User: My target is the catalytic domain of lipoate-protein ligase A from Blochmanniella floridana.

Target: DQNQTILFLWRNQNTIVIGRSQNAWKECNTRRMNRDGVKLARRHSGGGAVFHDLGNTCFTFMSTQKNYNKNVSFKIILDGLNSLNISAKISGRNDLIINTNQGDRKISGSAYRQVSDRQLHHGTLLLNVDINKLSYYLNPDSKKLKSKGITSVNSRIINLNTLHANITHDLVCNQLKTAFFNYYQTTV

Starting minibinder: MTKEELKDLLDKKGKNESSLMRKARRLLRAILYDDVSDEEFLEIMDDVIKEVEKEFGNKPAVLIKQNFIEIIEGIDKQ

Computed backbone of the complex, before any changes:
Amino acid sequence: DQNQTILFLWRNQNTIVIGRSQNAWKECNTRRMNRDGVKLARRHSGGGAVFHDLGNTCFTFMSTQKNYNKNVSFKIILDGLNSLNISAKISGRNDLIINTNQGDRKISGSAYRQVSDRQLHHGTLLLNVDINKLSYYLNPDSKKLKSKGITSVNSRIINLNTLHANITHDLVCNQLKTAFFNYYQTTV
Amino acid sequence: MTKEELKDLLDKKGKNESSLMRKARRLLRAILYDDVSDEEFLEIMDDVIKEVEKEFGNKPAVLIKQNFIEIIEGIDKQ
């Protein structure tokens, strides 16, 4: 009988990941990507394009526990960020945001998947991503940006290193690890 | 990323991978790049779970892959 929760913390580099239903030709400047060696990948989940570099920490929670759900993952992540004096909150179904003087800014996106009694919550934390590279490799005429008549995707996201200058992949991973074990040791 | 961080990453990539890390890599590829059926995805998840149970027992575990870089091919070759 399986009663397991696993947290993977990792990162990738130099890759644009588009969502399940996105059209690569419409969303990406593949000529620039090929010239510069930027890889293109498509994930199983929906949503928009993301640039993976070493400033983008990825998390993957995988669980067989009956009472596990994505709110467990989010609590662990939020506790880890709070230990770094970063007060984030859940926005919508799968985003984490920070409230700033200029409005809410996204620091995390994720997706949740359940297959039978296996649950998986995979996402990213924006520590120090190269925001200009995402814009450079996306087509400038993004339908999302034009059709909504609102601010660009770049103006809606923020890197955590602007809030915590010394934040690194290693520091975040250590705090998430601590929060993970605190959750499972103290949830009586 | 700094040049020092990249050098550290390249130096560490040459070590032997355990069975657990190979299965974890397969899972991460399935999340990012492969469109596998629910049955195949379940098998991949179970492989990771079994390896974790062998190494750490039936208790919560954290796996941290420092400087995990995956050279991603496939989509460019459509």

Where does the binder sit?

Expert: Its second and third helices cover a target sheet bearing Phe8, Trp10 and Met62, bordered by Arg113 and Arg118. Its first strand pairs with the sheet's edge at Thr5, Leu7 and Leu9. All structures and binding outcomes here come from computation, not experiment. Each mutant is compared with the reference, the best design so far.

User: Binder Gly57 grazes target Gln4, Pro60 rests on target Phe180 and Tyr184, and Ala61 pairs with the sheet's edge. Gly57His, Pro60Thr and Ala61Asp: keep or toss?

Expert: Either. Predicted binding is about the same, so the reference stays. The binder shifts, leaving His57 free, Thr60 against target Val188 and Asp61 making a backbone hydrogen bond to target Asn3. The new contacts may offset those lost.

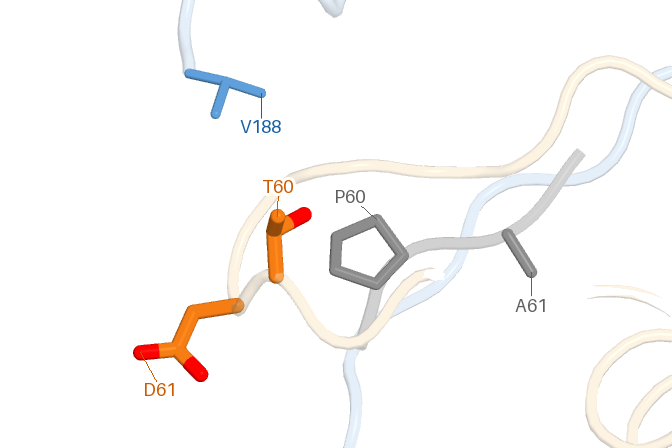
Ala61Asp and Pro60Thr near target Val188, old binder overlaid on the new pose, with old side chains gray, new ones orange and target residues blue. Throughout, dashed lines are the polar contacts of just the one model drawn; the description keeps to bonds found in a majority of the models.

User: Does Gly57Thr alone, in the loop grazing target Gln4, make the binder stickier?

Expert: No, it is predicted to be less sticky. Thr57 only brushes target Gln2, and binder Leu27 and Val48 leave target Phe8 as the pose moves. A branched residue may restrict this loop unfavorably.

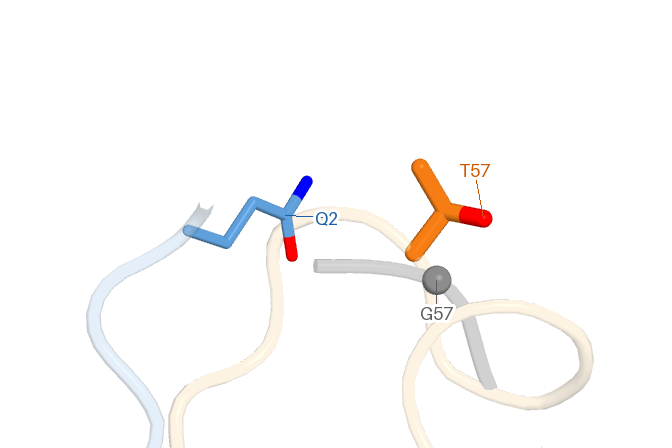
Gly57Thr beside target Gln2.

User: Next to Ala61, binder Val62 nestles among target Leu7, Lys177, Phe180 and Phe181. Is Gly57Asn with Ala61Met and Val62Leu worth synthesizing?

Expert: No, it is expected to bind worse. Met61 keeps the backbone pairing, while Leu62 trades target Phe181 for Leu9 and Val188. The contacts single out no culprit.

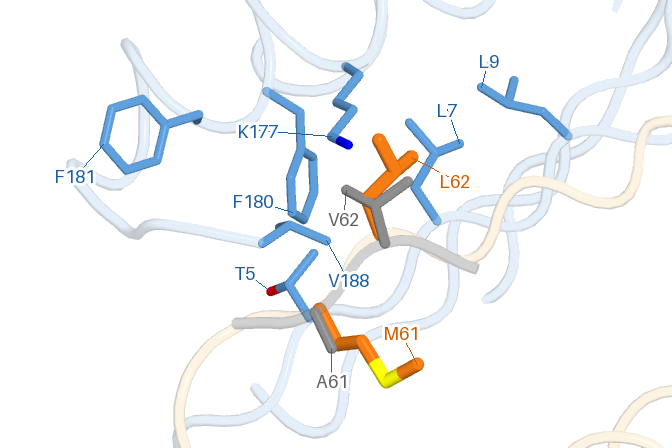
Val62Leu and Ala61Met with target Leu7, Leu9, Lys177 and Phe180.

User: Binder Leu9, in the first helix, has no lasting contact, and loop residue Phe68 lies on target Trp10. Keep or toss Leu9Tyr with Phe68Asp?

Expert: Either; modelled binding hardly changes, and the reference stands. Tyr9 stays off the target and Asp68 only skims target Arg11. The shifted binder gains backbone bonds to target Arg42 and His44, perhaps compensating for the missing ring.

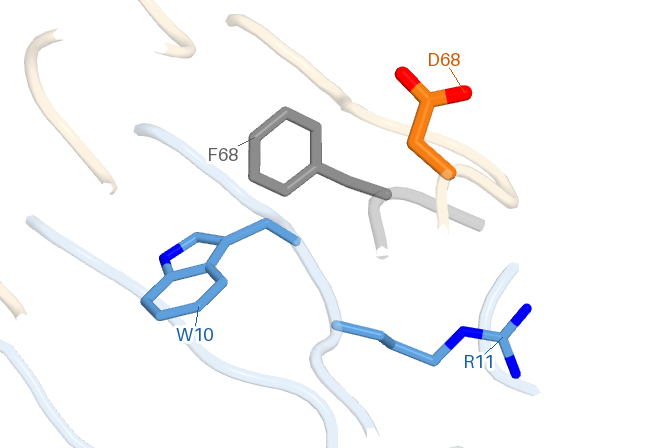
Phe68Asp with target Trp10 and Arg11.

User: Leu32, in the binder's second helix, sits loosely near target Trp10, Arg43 and His52. Does Leu32Gln make it stickier?

Expert: No, about equally sticky in the prediction, so it is not carried forward. Gln32 bonds to target Arg43 through the backbone, suggesting that its amide side chain adds little.

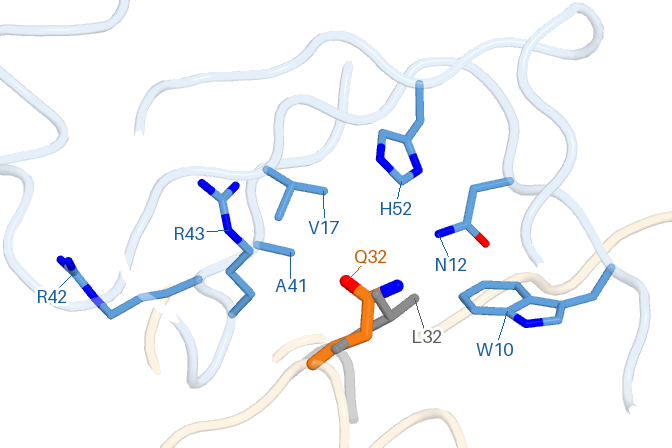
Leu32Gln among target Trp10, Arg43 and His52.

User: Phe41, in the binder's third helix, leans on target Arg113 and Leu120. Is Phe41Leu worth making for tighter binding?

Expert: Yes, likely worth it: predicted binding improves, and this becomes the reference. Leu41 only lightly touches target Arg113, Val115 and Leu120, so its contacts do not explain the gain. The pose shifts, and a smaller side chain may let the helix settle better.

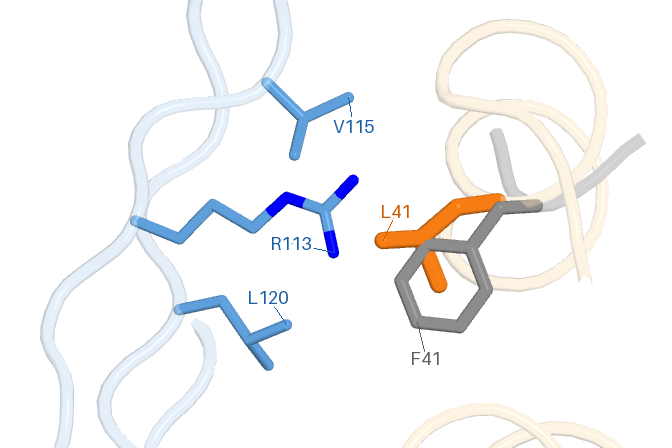
Phe41Leu with target Arg113, Val115 and Leu120.

User: Binder Arg29, in the second helix, has no steady partner, Leu32 remains loose near target Trp10, and Phe68 touches target Trp10 and Arg11. Arg29Tyr, Leu32Glu and Phe68Asp: keep or toss?

Expert: Keep; computed binding improves, and all three join the reference. Glu32 lies against target Trp10 and hydrogen-bonds to target His122, Asp68 bonds to target Gln13, and Tyr29 stays free. Binder Tyr33 also gains target Trp10, Asn12 and Thr15. A carboxylate plausibly suits the histidine, but no mutant isolates Leu32Glu.

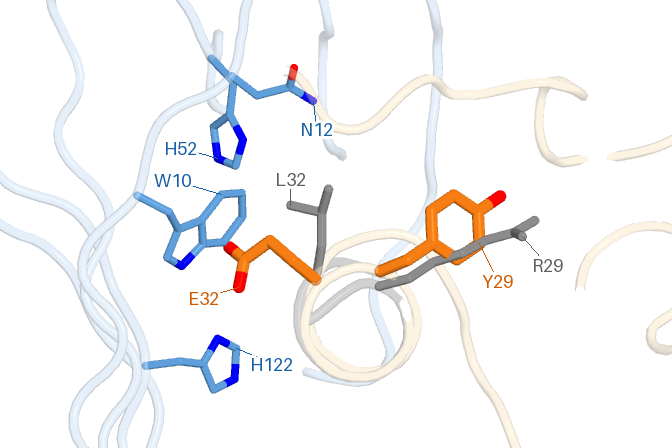
Leu32Glu and Arg29Tyr with target Trp10, Asn12, His52 and His122.

User: Glu53, in the binder's third helix, holds nothing on the target. Does Glu53Thr add stickiness?

Expert: No, predicted binding is about equal, and the reference is unchanged. Thr53 hydrogen-bonds to target Gln2 and Gln4, but binder Lys59 loses its bond to that same Gln4, possibly an even trade.

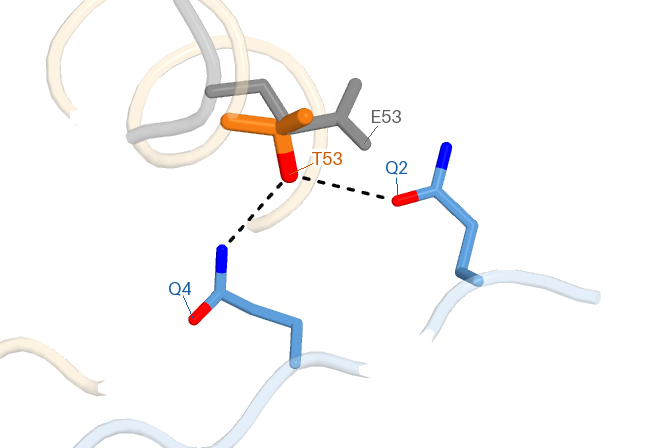
Glu53Thr with target Gln2 and Gln4.

User: Binder Glu53 is still free, while Ala61 and Leu63 pair with the target's edge strand, Leu63 also touching target Phe8. Is Glu53Ile with Ala61Pro and Leu63Gln worth synthesizing?

Expert: No, it is predicted to bind far worse. Ile53 meets target Gln4, but Pro61 and Gln63 lose the pairing and move toward target Phe181 and Val188. Proline lacks a backbone NH and glutamine replaces a nonpolar contact, so both may contribute.

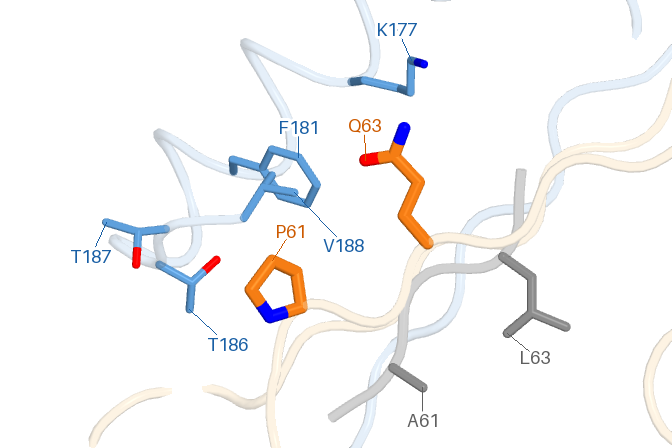
Ala61Pro and Leu63Gln near target Lys177, Phe181 and Val188, old binder overlaid on the new pose.

User: Neither Glu53 nor Glu73, in the binder's second strand, steadily touches the target. Glu53Lys with Glu73Ala: keep or toss?

Expert: Keep; predicted binding improves, making this the reference. Lys53 rests on target Gln4 and Ala73 on target Ile6. The binder rearranges so that its second strand takes over the sheet's edge, with Glu70, Ile72 and Gly74 pairing to target Leu9, Leu7 and Thr5. Alanine probably suits the nonpolar Ile6 better than glutamate would, though the two mutations' effects cannot be separated.

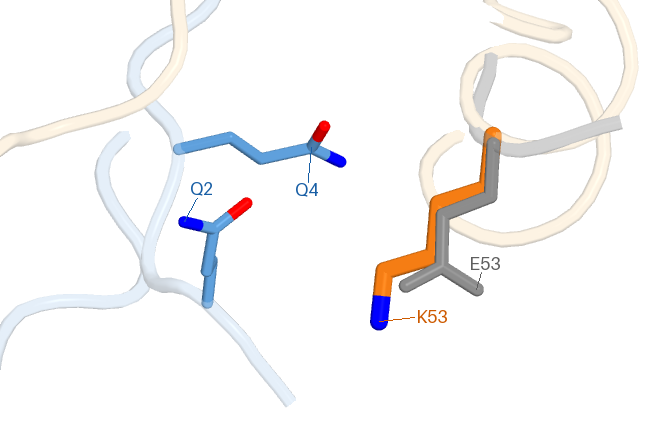
Glu53Lys with target Gln2 and Gln4.

User: Does Ala73Pro, at that contact with target Ile6, make the binder stickier?

Expert: No, less sticky by prediction. The pose changes and Pro73 has no stable contact. Proline's ring likely distorts the strand between two paired residues.

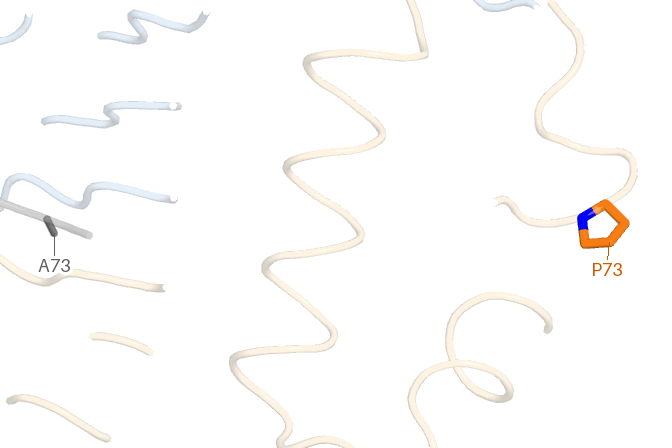
Ala73Pro, old binder overlaid on the new pose, with no target residue near enough to draw.

User: Binder Leu41 now presses on target Arg113 and Val115, and Ile71 on target Phe8. Is Leu41Lys with Ile71Leu worth making?

Expert: No, expected binding is far worse. Lys41 puts a positive charge beside target Arg113, and binder Leu71, Leu27 and Leu28 all lose target Phe8 as the pose shifts. Repulsion is a plausible cause, but the altered shape at 71 may matter too.

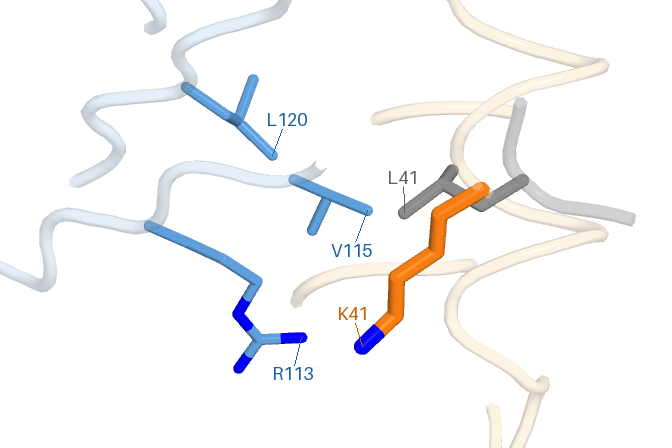
Leu41Lys with target Arg113, Val115 and Leu120.

User: Binder loop residue Asp35 forms a salt bridge with target Arg20 and a hydrogen bond with target His44. Keep or toss Asp35Ile?

Expert: Toss, tentatively; predicted binding is probably worse. Ile35 lies against target Arg20 and Arg42, but its side chain can make neither polar bond, which may be the cost.

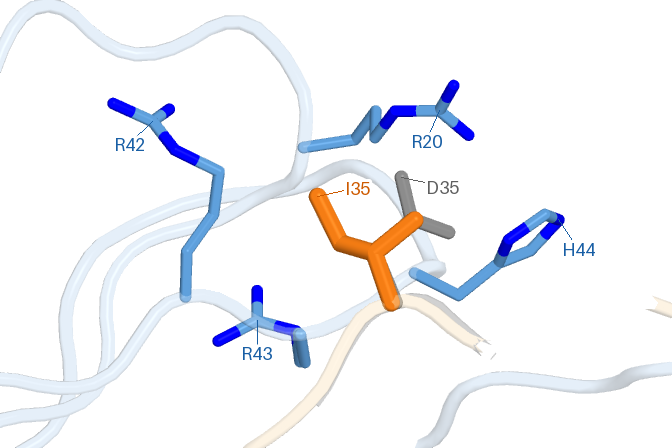
Asp35Ile with target Arg20, Arg42 and His44.

User: Binder Val48 and Ile49 share target Met62 from the third helix, and Ile72 fits among target Leu7, Lys177, Phe180 and Phe181. Do Val48Leu, Ile49Met and Ile72Phe make it stickier?

Expert: No, far less sticky in the model. Leu48 loses target Met62 and Met49 loses target Thr64, although Phe72 keeps its pairing and adds target Leu9. Together, the longer side chains may overfill a snug interface.

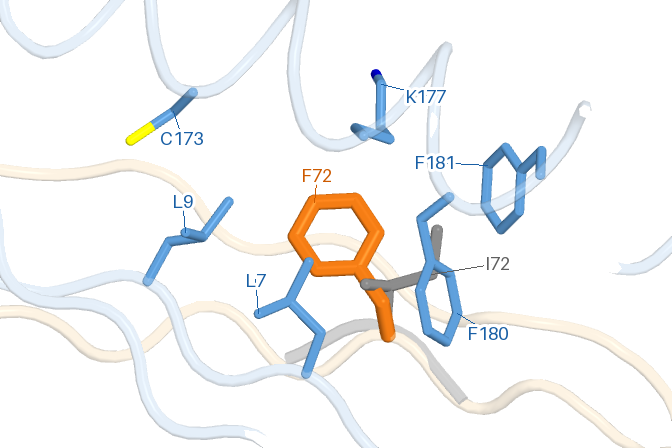
Ile72Phe among target Leu7, Leu9, Lys177, Phe180 and Phe181.

User: Is Ile72Phe alone, in that hollow by target Leu7, worth synthesizing?

Expert: No, it is predicted to bind worse. The binder shifts and Phe72 has no lasting contact. The ring seems hard to accommodate without disturbing the rest: both mutants carrying it lose the contact between binder Tyr29 and target Trp10.

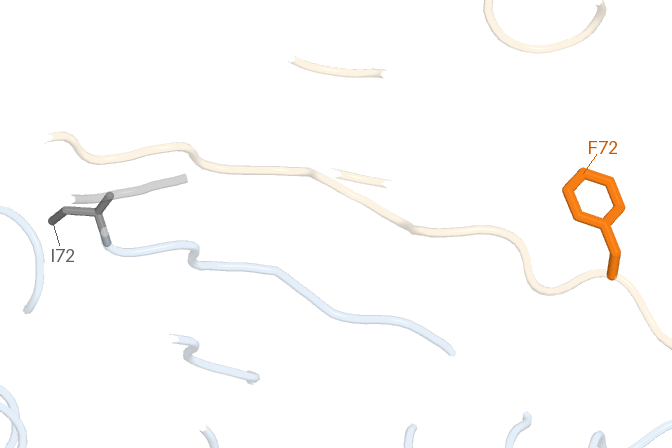
Ile72Phe, old binder overlaid on the new pose, with no target residue within drawing range.

User: Binder Glu32 bonds to target His122, Tyr33 bonds to target Asn12 and His52 while covering Trp10, and Ser37 grazes target Arg113. Glu32Trp, Tyr33Val and Ser37Gln: keep or toss?

Expert: Toss; computed binding is far worse. In a shifted pose, Trp32 spreads over target Trp10, His52 and His122 and bonds to target Thr60, but Val33 retains only target Ala41 and Gln37 is free. The added bulk may not repay the lost tyrosine and carboxylate interactions, though no single mutation can be blamed.

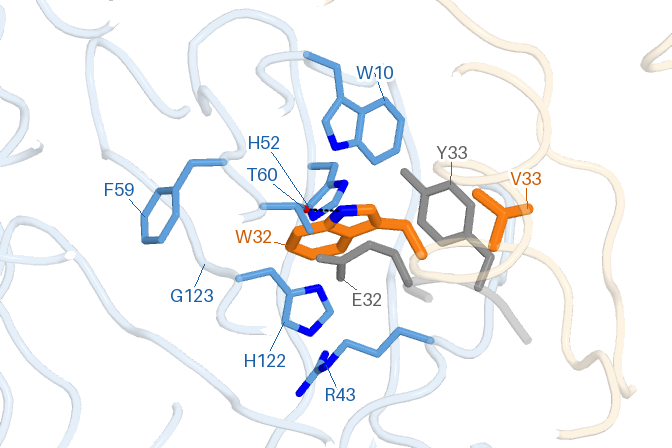
Glu32Trp and Tyr33Val with target Trp10, His52, Thr60 and His122.

User: Which design ranks highest overall?

Expert: The one carrying Arg29Tyr, Leu32Glu, Phe41Leu, Glu53Lys, Phe68Asp and Glu73Ala. Its interface is confidently modelled, and its predicted binding is far better than the starting design's.

Sequence: MTKEELKDLLDKKGKNESSLMRKARRLLYAIEYDDVSDEELLEIMDDVIKEVKKEFGNKPAVLIKQNDIEIIAGIDKQ

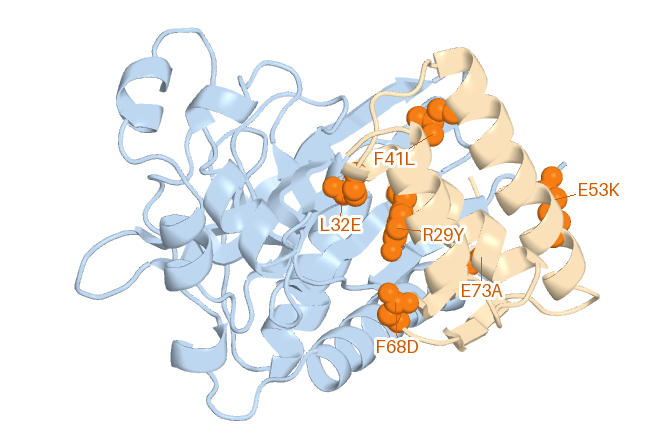
The whole final complex, target pale blue and binder pale orange, with side chains that differ from the start as orange spheres.

User: What does this target want from a binder?

Expert: The predictions favor a closely fitted aliphatic core, with binder Leu27, Leu28, Met45, Val48 and Ile49 covering the patch around target Phe8 and Met62. At binder position 41, leucine does better than phenylalanine. Along the sheet's edge they favor an unbroken paired strand, with isoleucine at binder positions 71 and 72 and alanine at 73.

Around that core, they favor matched polar groups: binder Glu32 and Tyr33 bonding to target His122 and His52, and binder Asp35, Asp38 and Asp46 facing target Arg20, Arg113 and Arg118. They disfavor proline in the pairing strand, phenylalanine at 72 and, less certainly, a nonpolar residue at 35. Combined mutants also caution against positive charge beside target Arg113, longer side chains at 48 and 49, and replacing the binder's Glu32 and Tyr33 pair.